# Mutating a minibinder against ClpS

ClpS, here from Actinomycetes, is an adapter protein that delivers substrates to the ATP-dependent Clp protease. The site in question spans helices and neighboring loops, mixing hydrophobic side chains, charged groups and exposed backbone.

Target sequence: MSVAIAEPIARTDRLDDQDSTWTTVVWDDPVNLMDYVTMVFMRYFGYPRERATQLMIQVHNQGRATVAEGSKEEMEVAVHAMHGYGLQASVEKGGQE

The 84-residue starting binder: QSEEERIRKSKRNINKILKLADERAKKYPEFKKTYDKIKDRLNKALKDPNPDYEEVFDFVLTQLEKIAKEHGDKPIDIHPDLPQ

This is the structural model for those sequences.
């Protein structure tokens, strides 16, 4: 099988990754108290209580919620923070569907 | 009863955080003292017939943020696209 990968790596590929919208998704965990989750969203993201409560309700009702978006690096940091608070979270590439 | 359900869920959440703190104290011995403070506060809350859970969780979140700052994992300012 020939290897036709001699093409130079274009900075365009990195720019596409940096320009792509990425998200932090928090997943439902039936052990977590809803008030605790709301407080995490308020503390970490700076959301007002109403917005943080809406996101928490979405996690509870839909099993997941997109709680933030931004660059891949920023969303990886946010997921790390969510794990540090004891929440289940992952990074997803926005616009995949 | 709604109050009974709230107390039950609060104890479950406290026990989850206790387990997490215990596991991380073993994995990161340099932070064991701070995780022990978290565990001590949570154990006191479990024995309190009427704890102030907001104050308890505020203490816990403060200690976790202190660990993240000292570890170099402090949260980056993130400006989501959502309006305030």
């Amino acid at each position: 099988m020939s290897v036709a990968i001699a093409e130079p790596i274009a900075r365009t590929d990195r720019l596409d990754d940096q320009d792509s919208t990425w998200t932090t998704v928090v997943w439902d965990d039936p052990v977590n108290l809803m008030d605790y989750v709301t407080m995490v969203f308020m503390r970490y993201f700076g959301y007002p209580r109403e917005r943080a409560t809406q996101l928490m309700i979405q996690v509870h009702n839909q099993g997941r919620a997109t709680v933030a978006e931004g660059s891949k690096e920023e969303m990886e940091v946010a997921v790390h923070a969510m794990h540090g608070y004891g929440l289940q979270a992952s990074v997803e590439k926005g616009g995949q569907e | 009863q709604s109050e009974e359900e709230r107390i039950r869920k609060s104890k479950r959440n406290i026990n989850k955080i206790l387990k997490l703190a215990d596991e991380r104290a073993k994995k990161y011995p340099e932070f064991k003292k701070t995780y022990d403070k978290i565990k001590d506060r949570l154990n006191k809350a479990l024995k309190d017939p009427n704890p102030d859970y907001e104050e308890v969780f505020d203490f816990v979140l403060t200690q976790l943020e202190k660990i993240a700052k000292e570890h170099g994992d402090k949260p980056i300012d993130i400006h989501p696209d959502l309006p305030q």

Every structure and binding outcome here comes from computation, not experiment. Each trial mutates the template, meaning the best design so far, and mutated positions always belong to the binder.

## Trial 1: R24->E, D58->A, P75->M

R24 hydrogen-bonds to the target's H83 and G84 backbone, D58 forms a salt bridge with its R43, and P75 touches its Y44. Is mutating all three a predicted gain, loss or wash? A loss.

No reliable pose emerges. Removing two polar interactions may hurt, but the mutations cannot be judged separately.

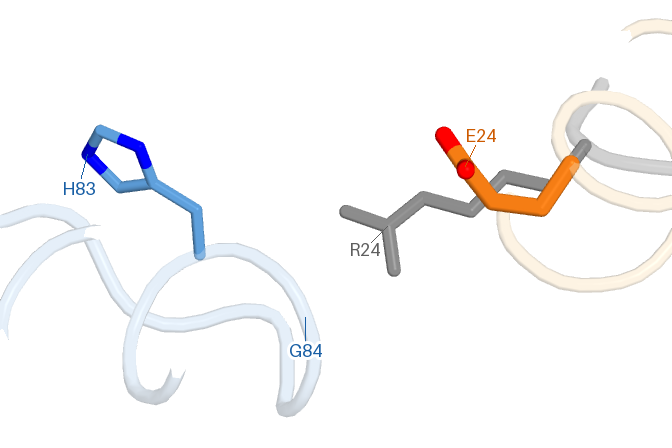
R24->E, with the old side chain gray, the new one orange, and target H83 and G84 blue. Here and below, any dashes link polar atoms that lie close in one sampled model; the description keeps to bonds found in a majority of the models.

## Trial 2: L64->F

L64, in helix 3, rests against target Y85. Is the phenylalanine variant predicted to be a poorer binder? No, an equivalent one, so leucine stays.

The ring still meets Y85, but the pose shifts and binder K16 loses its hydrogen bond to target G86.

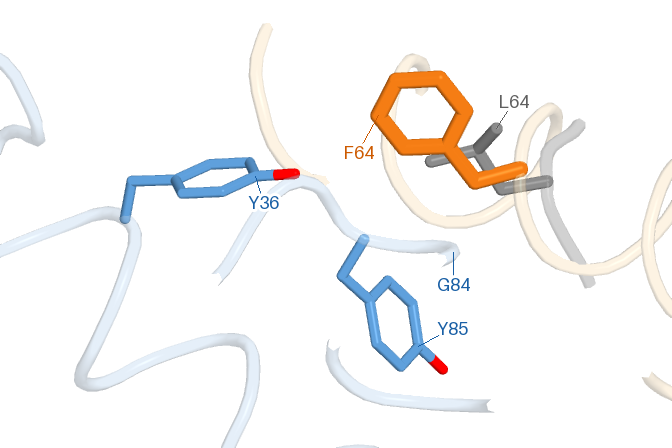
L64->F beside target Y36, G84 and Y85.

## Trial 3: E54->W, D58->F, L61->M

Along helix 3, E54 and D58 pair with target R49 and R43, while L61 nestles among target Y36, M39, V40, R43 and Y85. Do these mutations help or hinder modelled binding, or neither? They hinder it.

The pose is uncertain. Trading two salt bridges for bulky rings is a plausible cause, though methionine may contribute.

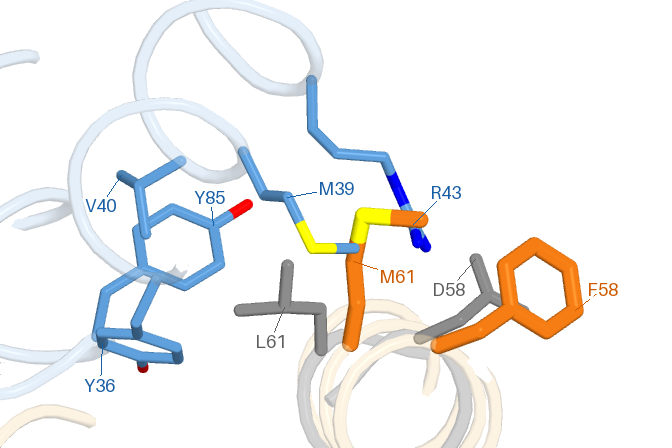
L61->M and D58->F, overlaid on the earlier pose, with target Y36, M39, V40, R43 and Y85.

## Trial 4: K9->R, D73->N, P80->I

K9 in helix 1 grazes target V31 and L33. Loop residue D73 brushes target H80, and P80 has no steady partner. How do these mutations change predicted engagement? They weaken it.

The binder cannot be placed confidently, and the sparse original contacts do not explain why.

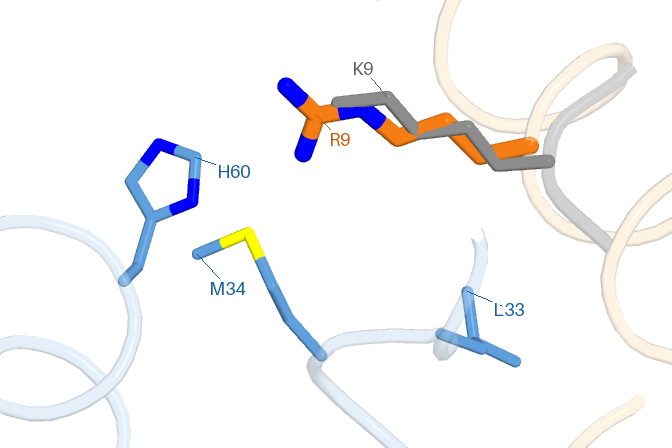
K9->R near target L33, M34 and H60.

## Trial 5: D81->N

D81 sits in a loop without lasting target contact. Does removing its charge reduce predicted binding? No, binding holds, although the variant's pose is uncertain. The template is unchanged.

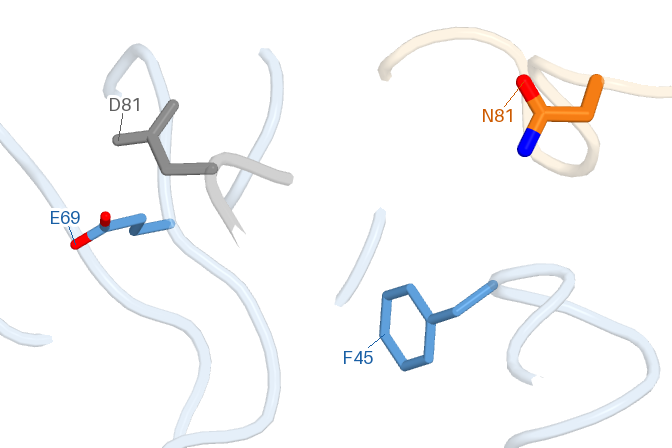
D81->N, overlaid on the earlier pose, with target F45 and E69.

## Trial 6: K16->Y

K16, in helix 1, forms a salt bridge with target D29, touches V31, and hydrogen-bonds to N32 and the G86 backbone. Is ClpS expected to be bound less tightly with tyrosine here? No, more tightly, and Y16 joins the template.

In a shifted pose, tyrosine keeps the V31 and G86 contacts but gives up D29 and N32. A ring may suit this loop surface better than a flexible, charged chain.

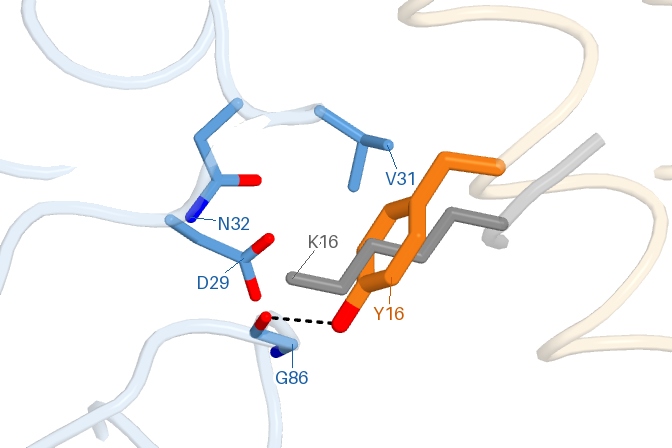
K16->Y among target D29, V31, N32 and G86.

## Trial 7: N13->S

N13, a helical turn earlier, now lies against target L33 and Y36. Is serine a computed gain, loss or wash? A gain, and it is carried forward.

Serine only skims target N32, L33 and Y36. Since it adds no firm contact, the benefit may be relief from crowding.

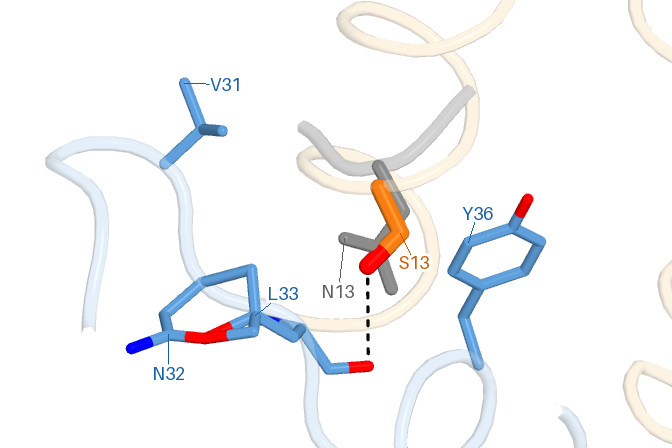
N13->S beside target V31, N32, L33 and Y36.

## Trial 8: I17->F

I17, in helix 1, leans on target Y36. Does phenylalanine make a poorer predicted binder? Yes, it does.

The Y36 contact survives, and binder D58 gains one with target M39. The contacts leave the loss unexplained, though the ring may fit awkwardly.

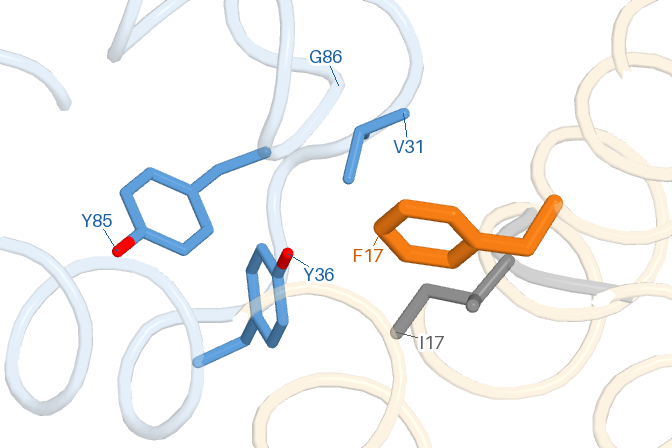
I17->F near target V31, Y36, Y85 and G86.

## Trial 9: R24->K

R24 reaches from helix 1 to the backbone of target H83 and G84. What is the computed verdict on lysine: help, hindrance or neither? A large hindrance.

Lysine keeps the charge but finds no steady partner, and new contacts elsewhere do not compensate. Arginine's branched tip probably matters because it can bridge neighboring backbone carbonyls.

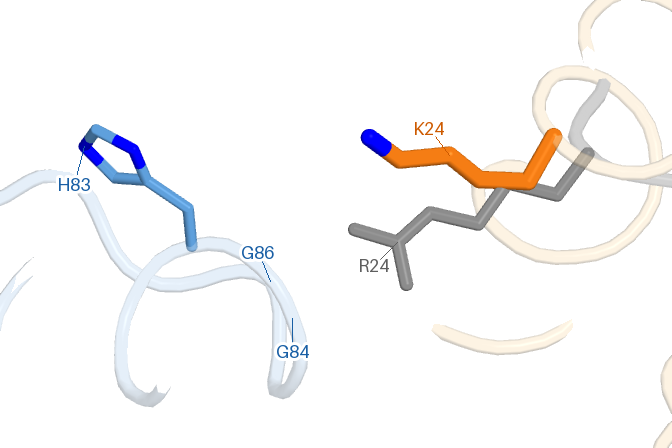
R24->K with target H83, G84 and G86.

## Trial 10: D58->A

D58 pairs with target R43. How does alanine alone change modelled engagement? It leaves it about the same, and D58 stays.

The pose shifts, and alanine's backbone hydrogen-bonds to R43, perhaps offsetting the lost salt bridge.

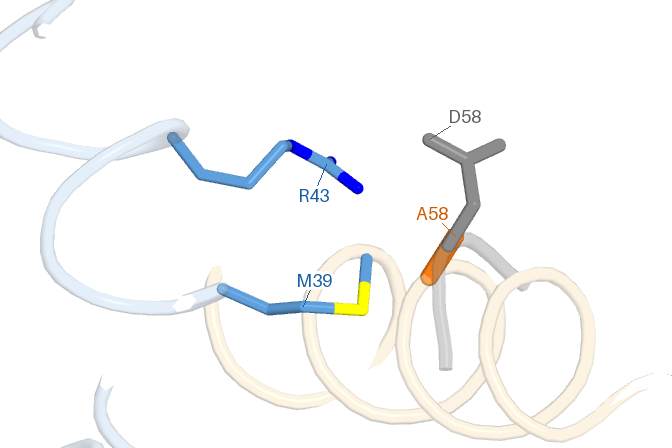
D58->A beside target M39 and R43.

## Trial 11: I17->L, E54->Q, E65->R

I17 touches target Y36, and E54 meets target M39 and R49. E65, in helix 3, pairs with target R43 and hydrogen-bonds to Y85. Do these mutations reduce predicted binding? Yes, sharply.

L17 and Q54 keep their packing, but both salt bridges vanish and R65 scarcely reaches Y85. Repulsion from R43 is a reasonable suspect, though not isolated here.

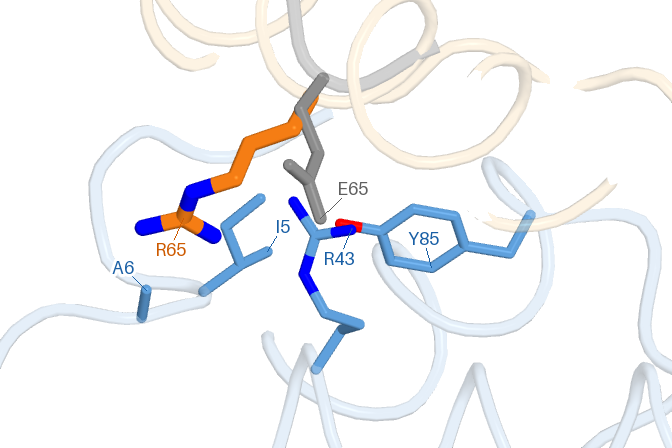
E65->R near target I5, A6, R43 and Y85.

## Trial 12: H79->S

Loop residue H79 has no stable target contact in this template. Is the predicted grip looser with serine? No, about equally tight, so histidine stays. Serine finds no partner either, which probably explains the tie.

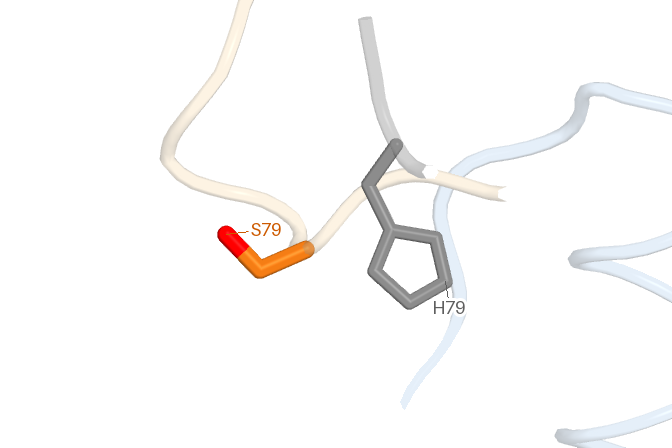
H79->S, with the old binder overlaid on the new pose and no target residue close enough to draw.

## Trial 13: D58->E

This mutation lengthens the acid that pairs with target R43. Gain, loss or wash in the prediction? A wash, and it is not kept.

Glutamate settles against target M39 instead, while binder K9 picks up target N32. Again, this salt bridge looks dispensable.

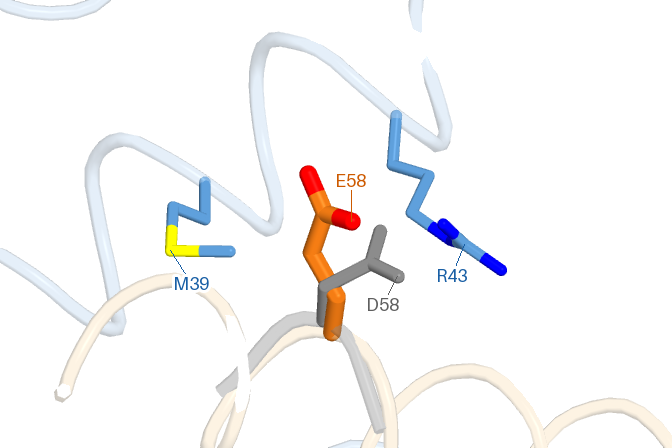
D58->E beside target M39 and R43.

## Trial 14: Y16->W, I17->L, L61->I

Y16 contacts target V31 and G86, I17 touches target Y36, and L61 occupies the patch around target V40. Is this variant a poorer binder in the model? No, a far better one, and all three mutations enter the template.

W16 spreads across target D29, P30, V31 and L33. L17 and I61 retain their predecessors' partners, and binder L20 gains contact with G86. Tryptophan's broad face is an appealing explanation, but the credit cannot be divided.

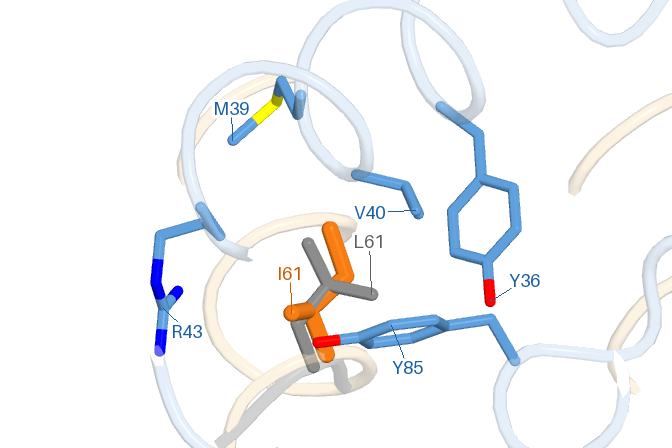
L61->I among target Y36, M39, V40, R43 and Y85.

## Trial 15: K9->R

K9 now rests on target M34. Does arginine help or hinder predicted binding? Neither, really, so lysine stays. Arginine makes the same contact, suggesting either long side chain serves.

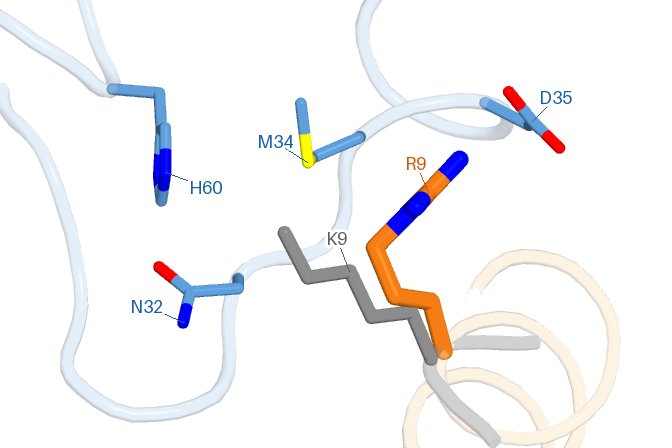
K9->R near target N32, M34, D35 and H60.

## Trial 16: E65->D

E65 links target R43 and Y85. How does a shorter acid affect computed engagement? It is essentially unchanged, and E65 stays.

Aspartate preserves the salt bridge, hydrogen bond and packing, so the carboxylate likely matters more than its reach.

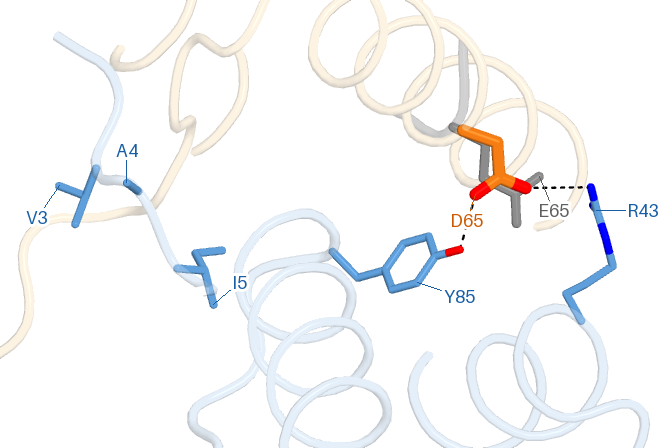
E65->D with target I5, R43 and Y85.

## Trial 17: L64->Y

L64 still sits against target Y85. Does tyrosine reduce predicted binding? Yes, greatly.

Y64 also meets Y85, but binder L20 loses target G86. Since phenylalanine is tolerated on the starting template, size alone is an incomplete explanation. The hydroxyl may be costly to bury, or this template may have less room.

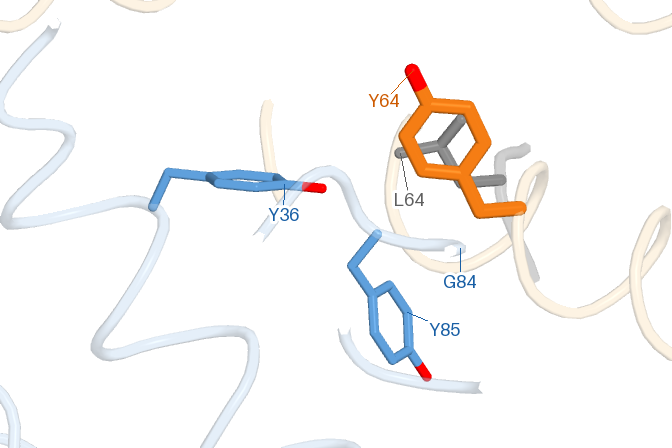
L64->Y beside target Y36, G84 and Y85.

## Trial 18: L20->Y, E65->V, I78->N

L20 in helix 1 covers target G86, E65 holds target R43 and Y85, and loop residue I78 touches target H83 and Q88. Is ClpS expected to be held less tightly after these mutations? Yes, far less.

The binder adopts a different pose, with Y20 at target R49, E50 and T53, V65 at target Q54, and N78 unengaged. Disturbing several contacts together probably undermines the original arrangement.

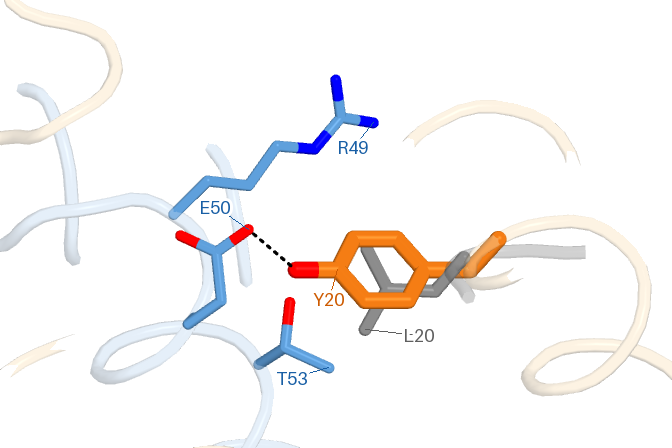
L20->Y, with the old binder overlaid on the new pose, near target R49, E50 and T53.

## Trial 19: S13->Y, L64->H, K69->R

S13 brushes target N32, L33 and M34, L64 touches target Y85, and K69 in helix 3 has no steady partner. A predicted gain, loss or wash? A heavy loss.

No dependable pose remains. Crowding at 13 or polarity at 64 would fit earlier trials, but neither is isolated.

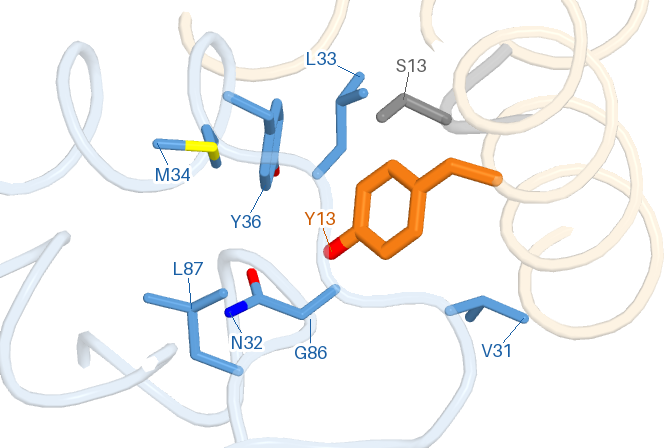
S13->Y near target V31, N32, L33, M34 and Y36.

## What ClpS wants from a binder

The best design comes from trial 14 and carries N13->S, K16->W, I17->L and L61->I. It is predicted to bind far better than the start, with a confidently modelled interface.

Final sequence: QSEEERIRKSKRSINWLLKLADERAKKYPEFKKTYDKIKDRLNKALKDPNPDYEEVFDFVITQLEKIAKEHGDKPIDIHPDLPQ

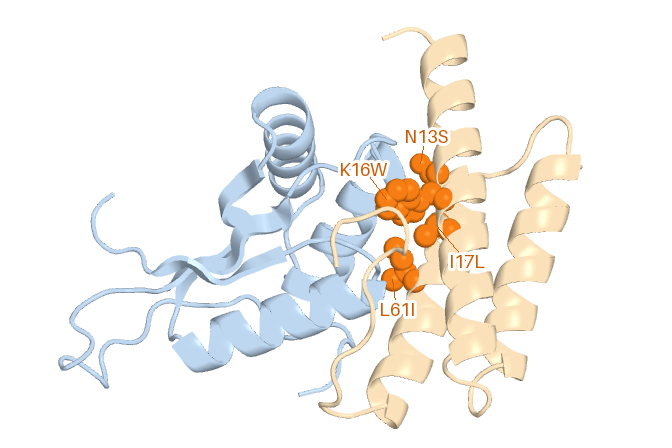
The final complex, with the target pale blue, the binder pale orange, and side chains that differ from the start as orange spheres.

On binder helix 1, the predictions favor a broad aromatic at 16 against the target's V31 loop, a small residue at 13, and an aliphatic one at 17 against target Y36. They strongly favor arginine at 24, bonded to the target's H83 and G84 backbone.

On helix 3, they favor a branched hydrophobic residue at 61 in the patch around target V40, and leucine at 64 against target Y85. Either acid serves at 65, linking target R43 and Y85. Positions 9 and 58 are more forgiving. Binder L20, E54 and I78 also contact the target, but their individual worth is untested.

The predictions argue against phenylalanine at 17, lysine at 24 and tyrosine at 64. More tentatively, because the evidence comes from combined mutations, they discourage bulk at 13 and losing the acid at 65.